The target is a DUF503 domain-containing protein from Gammaproteobacteria.

Target sequence: MSDHTFCMTLLIIELLIPHAQSLKDKRSGLRGLKDRIRSRFNASVAEVGYQDKWQRSVLAVSLVSSDKRQLESNVARIRRLCAEATDLEIVSIAQEWL

Starting nanobody, numbered sequentially along its chain: QVQLVESGGGLVQPGGSLRLSCAASGFTFSESVITWVRQAPGKGPEWIATISQRNNTFYDDSTKGRFTISRDNAKNTLYLQMTSLKPEDTALYYCAKYEIILRNGKISKKMYRGPGTQVTVSS

This is the structural model for those sequences.
Amino acid sequence: MSDHTFCMTLLIIELLIPHAQSLKDKRSGLRGLKDRIRSRFNASVAEVGYQDKWQRSVLAVSLVSSDKRQLESNVARIRRLCAEATDLEIVSIAQEWL
Amino acid sequence: QVQLVESGGGLVQPGGSLRLSCAASGFTFSESVITWVRQAPGKGPEWIATISQRNNTFYDDSTKGRFTISRDNAKNTLYLQMTSLKPEDTALYYCAKYEIILRNGKISKKMYRGPGTQVTVSS
């Protein structure tokens, strides 16, 4: 049964939201990014850090597939999507294969 | 290896000014978020200011308006311009870079910092 395999990866993305002046501003600034990650990559996304801070966030993103190369491609695309966001800045991205 | 080296500290009278520098090497400085921190004797570290790769700046309330963080990516150097210095600003000042470490599903932070430069504000 070794032919029935799957891969999982976890990304942790630390973000700055420089112009947020309230928690509402932060949620609005993050919503577009979170929705695009979920829909484009069939990923689970949750905020896991700095929930009470206006200008900071940590997102956790999990992906699963039977095709590791698909996950590698999707991770590269998520990194690019985050880097291109105009109202957010990436502090760091960490990844672990599960 | 990440290296950060601070300079520009010294003894200054209240109301005076100093400009601190932080020379960086061993990482891509232009793509990094870098922070100034200070620590007075017998106290915990105190965050002062952060500058992002797009030059967005963030300041602690106690120093806002008096301190200005900036960077020169061509020189791999971070600056802190300090004005209207008070005795309460006496501390070891260092620059720091933080990274998130993910290991076995747990998140932690790793700090890279320099040895610091002493600022003493006294009559």
């Amino acid at each position: 049964m070794s032919d029935h395999t799957f891969c999982m990866t976890l990304l942790i993305i630390e973000l700055l939201i420089p112009h947020a002046q309230s928690l509402k501003d932060k949620r609005s600034g993050l919503r577009g990014l979170k929705d695009r990650i979920r829909s484009r990559f069939n990923a689970s996304v949750a905020e896991v850090g700095y929930q009470d801070k206006w200008q900071r966030s940590v997102l956790a993103v999990s992906l699963v597939s039977s095709d590791k190369r698909q996950l590698e491609s999707n991770v590269a695309r998520i990194r690019r999507l985050c880097a291109e966001a105009t109202d957010l800045e990436i502090v760091s991205i960490a990844q672990e294969w599960l | 290896q990440v290296q950060l080296v601070e300079s520009g500290g010294g003894l200054v009278q209240p109301g005076g000014s100093l400009r601190l520098s932080c020379a960086a090497s061993g990482f891509t400085f232009s793509e990094s978020v870098i922070t100034w921190v200070r620590q007075a004797p017998g106290k915990g570290p105190e965050w002062i200011a952060t500058i992002s790769q797009r030059n967005n700046t963030f300041y602690d309330d106690s120093t806002k308006g008096r301190f200005t963080i900036s960077r020169d990516n061509a020189k791999n150097t971070l600056y802190l311009q300090m004005t209207s210095l008070k005795p309460e600003d006496t501390a070891l000042y260092y620059c720091a870079k933080y990274e998130i470490i993910l290991r076995n599903g747990k998140i932690s932070k790793k700090m890279y910092r320099g040895p610091g430069t002493q600022v003493t504000v006294s009559s």

All structures and binding outcomes here are computational predictions, and none has been measured.

## Round 1: Asn56Ile

The predicted outcome for Asn56Ile, compared with the starting design, is a loss. In the binder's CDR2 loop, Asn56 rests against target Pro18 and hydrogen-bonds to target Glu89. An isoleucine side chain cannot make that bond, which may be why the variant finds no reliable binding position.

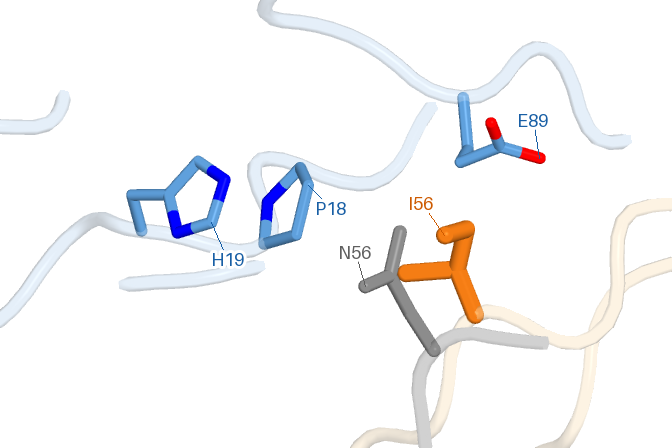
Asn56Ile beside target Pro18, His19 and Glu89, with the old side chain gray, the new one orange and target residues blue. In every panel, a dashed line is a polar contact in that particular model; the description keeps to bonds found in a majority of the models.

## Round 2: Leu102Val

The computed consequence of Leu102Val is strengthened binding. This CDR3 side chain gives up target Leu10 but stays against Ile12, Ala94, Gln95 and Glu96, while binder Ile100 gains contact with target Ser92. The shorter residue may let the loop settle better on the target's strands. This variant becomes the running best.

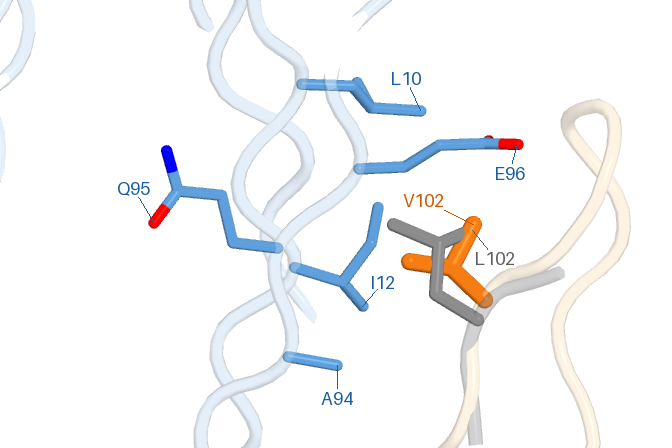
Leu102Val with target Leu10, Ile12, Ala94, Gln95 and Glu96.

## Round 3: Phe58Thr + Ile107Leu

With Phe58Thr + Ile107Leu, the binder is expected to bind far less strongly. In the running best, Phe58 covers target Leu16, Pro18 and Gln55, and binder Ile107 meets target Ile12. The variant cannot be placed with confidence. Losing the broad aromatic face is a plausible cause, but the two substitutions are not separated.

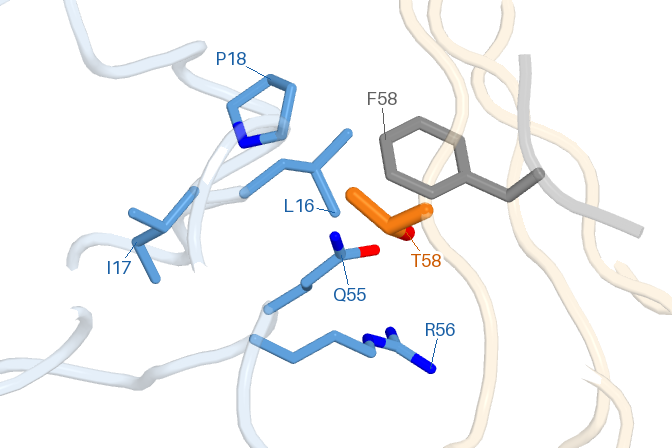
Phe58Thr near target Leu16, Pro18 and Gln55.

## Round 4: Gln53Leu

Against the running best, Gln53Leu is a predicted loss. In CDR2, Gln53 hydrogen-bonds to the backbone of target Ile90 and, through its own backbone, to target Glu89. Leucine only grazes Glu89, and binder Val33 and Ile100 lose hold of target Leu16 and Ser92, respectively. The amide may therefore help align the wider interface.

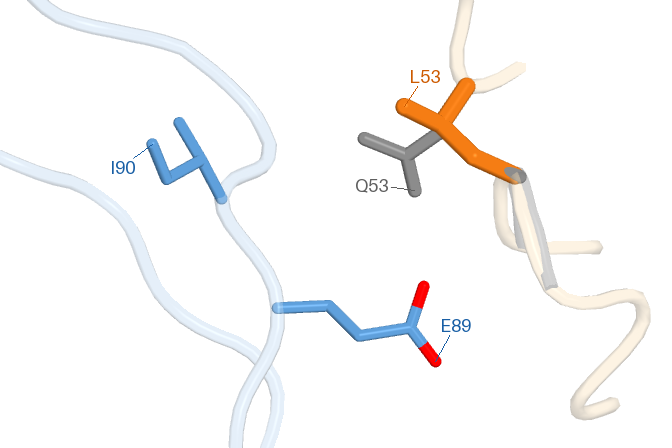
Gln53Leu beside target Glu89 and Ile90.

## Round 5: Ser52Val + Lys109Arg

The modelled consequence of Ser52Val + Lys109Arg is greatly weakened binding, and no dependable complex emerges. Binder Ser52 had hydrogen-bonded to target Glu89, while binder Lys109 made a salt bridge with target Glu14 and a hydrogen bond to Tyr50. Valine removes a hydroxyl whereas arginine keeps the charge, but this round alone cannot assign the blame.

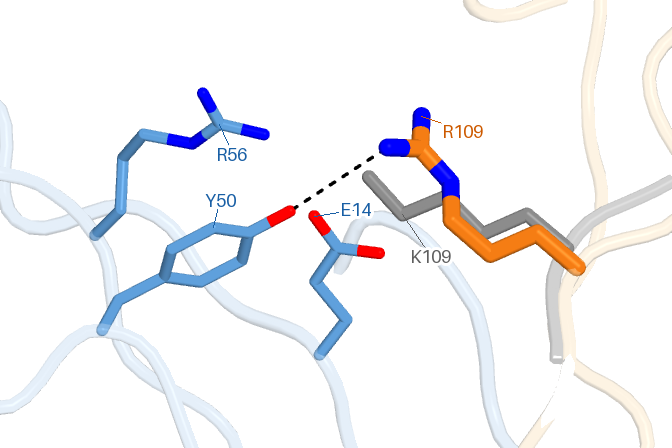
Lys109Arg with target Glu14, Tyr50 and Arg56.

## Round 6: Asn56Gln

If the running best takes Asn56Gln, it is predicted to bind far less strongly. Glutamine lies against target Pro18 and Glu89 but lacks the hydrogen bond to the latter. Binder Arg54 trades its backbone bond to that glutamate for a salt bridge, and binder Val33 and Ile100 lose some packing. An amide seems useful here only at asparagine's reach.

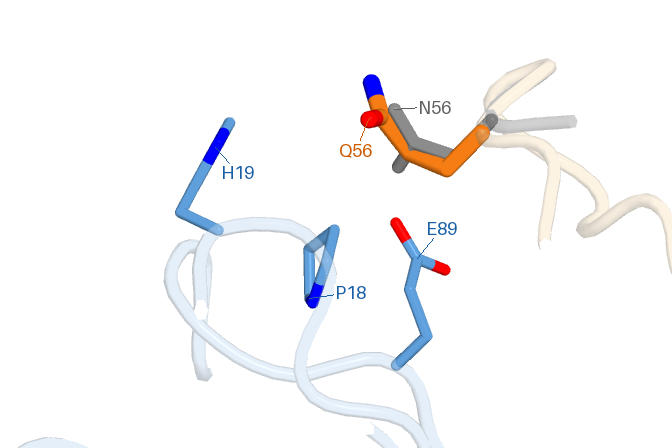
Asn56Gln near target Pro18, His19 and Glu89.

## Round 7: Arg54His

The computed outcome for Arg54His, relative to the running best, is a loss. From CDR2, Arg54 hydrogen-bonds to the backbone of target Ala83, Ala85, Thr86 and Leu88, where a helix gives way to a loop. Histidine bonds to target Glu89 instead, and binder Gln53 loses its bond to target Ile90. The ring probably lacks the reach and spread of donors that this backbone requires.

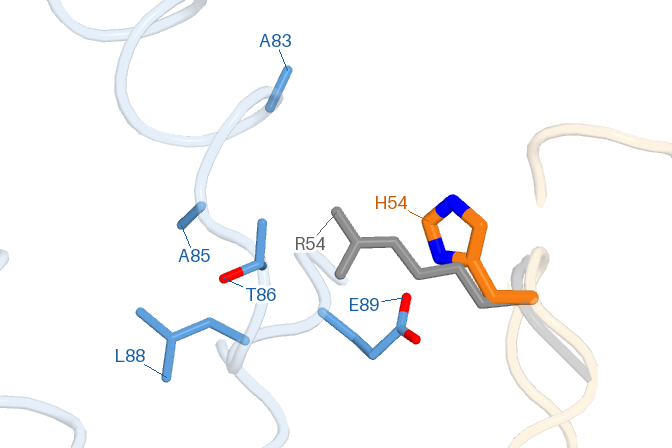
Arg54His with target Ala83, Ala85, Thr86, Leu88 and Glu89.

## Round 8: Arg54Tyr

Arg54Tyr is predicted to weaken binding sharply. The variant has no trustworthy bound arrangement, so its contacts cannot be read. Tyrosine is large, but its neutral hydroxyl is presumably a poor replacement for a positive guanidinium group among the target's backbone carbonyls.

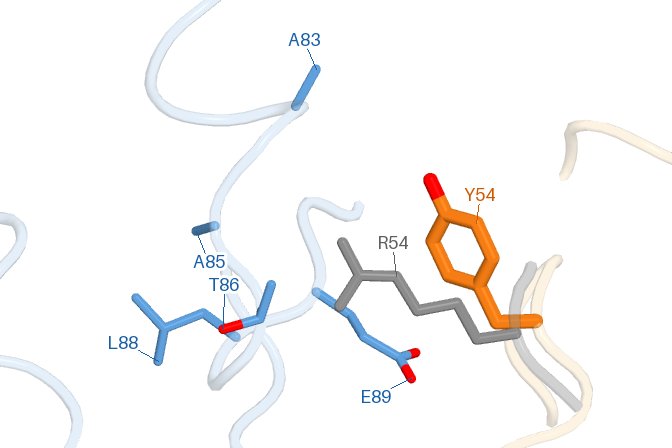
Arg54Tyr near target Ala83, Ala85, Thr86, Leu88 and Glu89.

## Round 9: Tyr98Asp

Carrying Tyr98Asp, the binder is expected to bind much less strongly. In CDR3, Tyr98 only brushes target Ser92. Aspartate makes no lasting contact, and binder Ile100 stops packing against that serine. These small changes hardly explain so large a loss, though the ring may support the loop's shape.

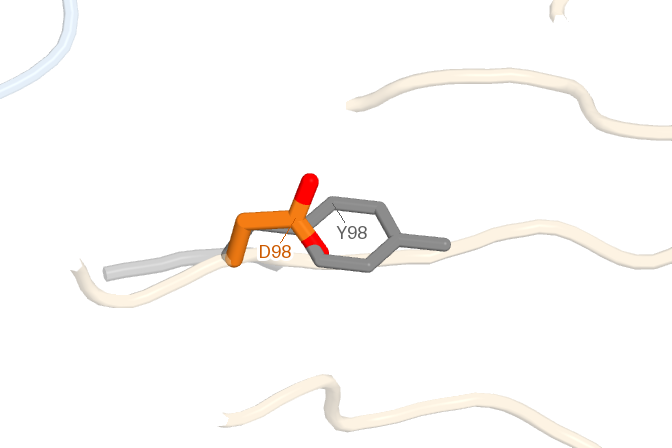
Tyr98Asp, with no target residue close enough to be drawn.

## Round 10: Gly105Lys + Ile107Gly

Set against the running best, Gly105Lys + Ile107Gly is a large predicted loss. Beforehand, the backbone of binder Gly105 bonds to target Glu96 and binder Ile107 leans on target Ile12. Afterwards, the binding position is uncertain. Glycine at 107 removes a hydrophobic side chain and may loosen CDR3, although the lysine could also contribute.

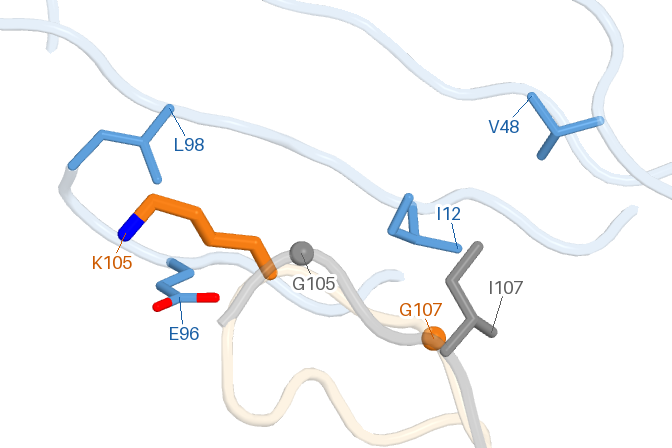
Gly105Lys + Ile107Gly with target Ile12, Val48, Glu96 and Leu98.

## Round 11: Ile101Met

The modelled consequence of Ile101Met is stronger binding. Isoleucine and methionine alike make only glancing contact with target Ala94 from this CDR3 position, so the contacts do not explain the gain. Met101 joins Val102 in the running best.

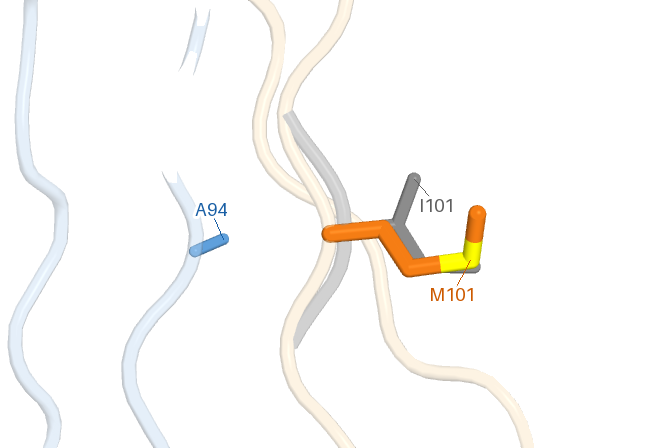
Ile101Met beside target Ala94.

## Round 12: Ile100Val + Gly105Leu

With Ile100Val + Gly105Leu, the binder is predicted to bind more strongly. Its Val100 no longer reaches target Val58 but still sits against Ile12, Ser92 and Ile93, keeping the backbone bond to Ser92. Binder Leu105 retains the backbone bond to target Glu96, which evidently does not require glycine. No new contact accounts for the gain, and neither substitution can be credited alone. Both enter the running best.

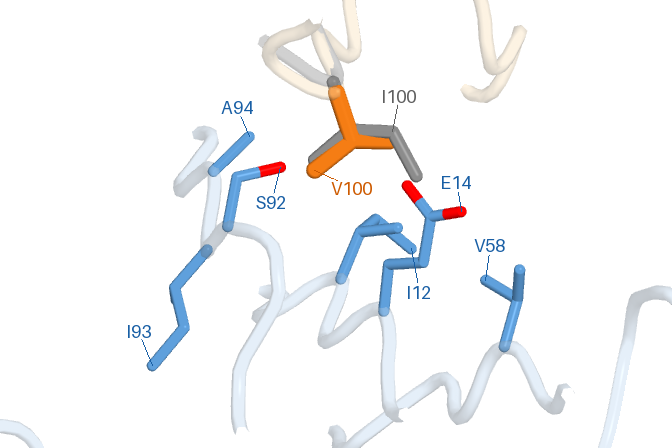
Ile100Val among target Ile12, Val58, Ser92 and Ile93.

## Round 13: Lys109Arg

The computed outcome for Lys109Arg is a wash, and the running best keeps lysine. Arginine preserves the salt bridge to target Glu14, remains near the like charge of target Arg56, and drops the bond to Tyr50. This tolerance points to Ser52Val as the likelier culprit in round 5, although CDR3 has since changed.

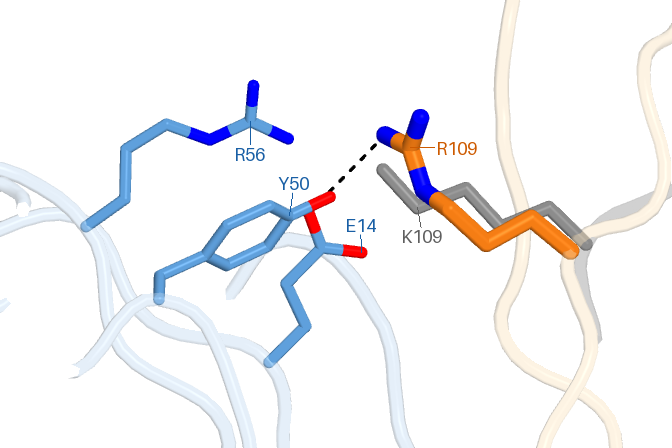
Lys109Arg beside target Glu14, Tyr50 and Arg56.

## Round 14: Ser52Arg

The predicted consequence of Ser52Arg is much weaker binding. Arginine might seem a natural partner for target Glu89, to which the serine hydrogen-bonds, yet no convincing complex results. Together with round 5, this suggests a site suited to a side chain that is both small and polar.

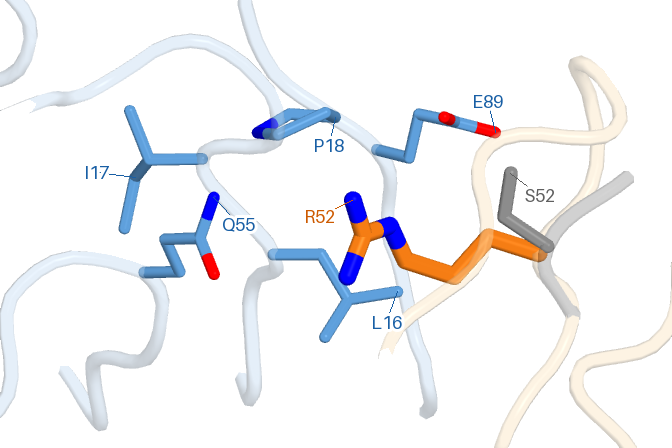
Ser52Arg laid onto the earlier design's pose, near target Leu16, Pro18, Gln55 and Glu89.

## Round 15: Val33Tyr + Phe58His

Given Val33Tyr + Phe58His, the binder is expected to bind far less strongly. In CDR1, Tyr33 keeps valine's contacts with target Leu16 and Val91, but binder His58 holds only target Pro18, releasing Leu16 and Gln55. Binder Gln53 and Arg54 also lose hydrogen bonds. Added bulk at 33, a smaller and more polar ring at 58, or both may unsettle CDR2.

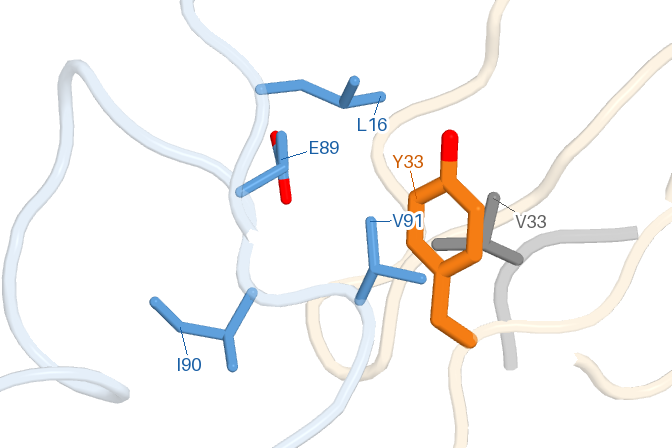
Val33Tyr with target Leu16, Glu89, Ile90 and Val91.

## Round 16: Asn56Glu + Tyr98Ser

Compared with the running best, Asn56Glu + Tyr98Ser is a modelled loss. Binder Glu56 gains a hydrogen bond to target His19 but forfeits the one to Glu89, placing a like charge beside it. Binder Arg54 forms a salt bridge with target Glu89 while losing its backbone bond there and its bond to Thr86. Binder Ser98 merely skims target Val91. Both positions have already proved sensitive, so either could be responsible.

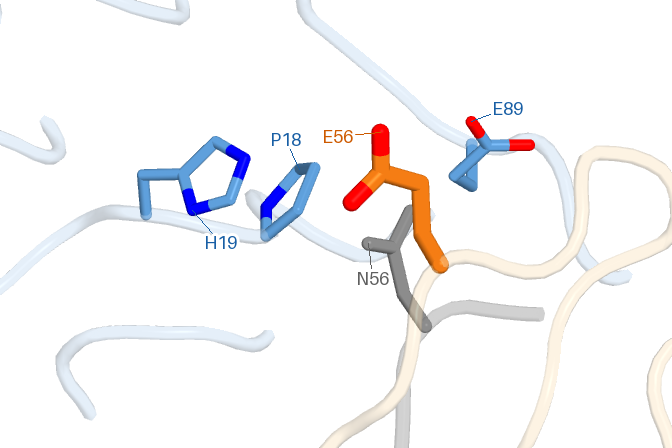
Asn56Glu beside target Pro18, His19 and Glu89.

## Round 17: Val33Lys

The computed consequence of Val33Lys is severely weakened binding. Lysine stays against target Val91 and bonds to the backbone of Ile90, but leaves Leu16. Binder Arg54 loses its bonds to target Thr86 and Leu88, and binder Asn56 parts from target Pro18. A long, charged residue on this hydrophobic patch appears to disturb more than its new bond repays.

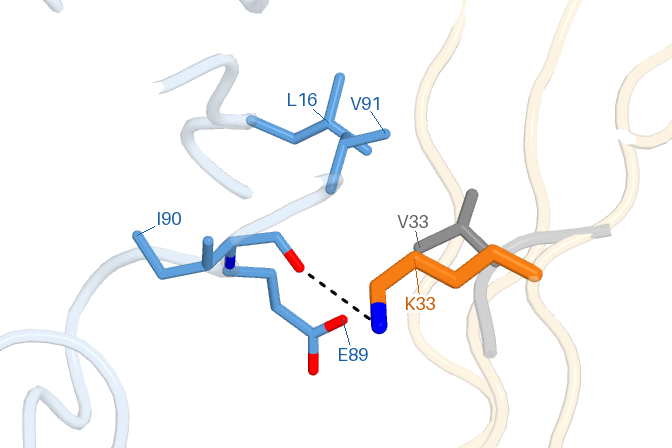
Val33Lys near target Leu16, Glu89, Ile90 and Val91.

## The final design and what the target favors

The best design overall carries Ile100Val + Ile101Met + Leu102Val + Gly105Leu, all in CDR3. It is predicted to bind far better than the starting nanobody, with moderate confidence in the modelled interface.

Final sequence: QVQLVESGGGLVQPGGSLRLSCAASGFTFSESVITWVRQAPGKGPEWIATISQRNNTFYDDSTKGRFTISRDNAKNTLYLQMTSLKPEDTALYYCAKYEVMVRNLKISKKMYRGPGTQVTVSS

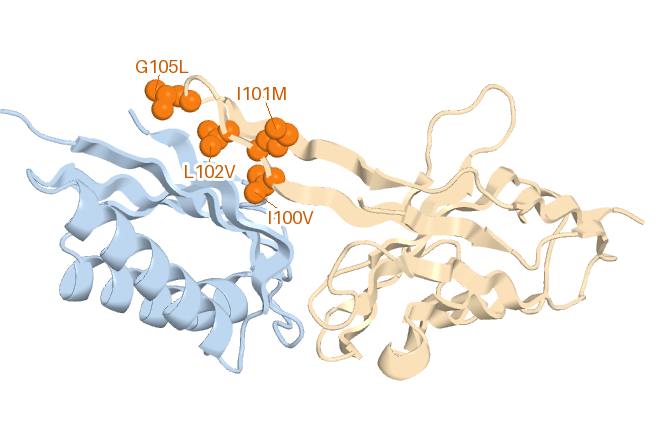
The whole final complex, with the target pale blue, the binder pale orange and side chains that differ from the start as orange spheres.

Along the target's strands, the predictions favor compact hydrophobic side chains at binder positions 100, 102 and 107, gathered around target Ile12. The binder's backbone supplies hydrogen bonds from position 100 to target Ser92 and from 104 and 105 to target Glu96. Lysine or arginine at binder position 109 pairs with target Glu14. Binder Tyr98 and Met101 are favored despite making little direct contact.

Around target Glu89, the predictions favor the original CDR2: small polar Ser52 and Asn56 for the carboxylate, and Gln53 and Arg54 for the nearby target backbone. Binder Val33 and Phe58 cover the adjoining hydrophobic surface of target Leu16, Pro18 and Val91. The models argue against replacing these hydrogen-bonding groups with hydrocarbon, lengthening binder residues 52 or 56, exchanging Arg54 for a ring, or placing a charge at 33 or 98.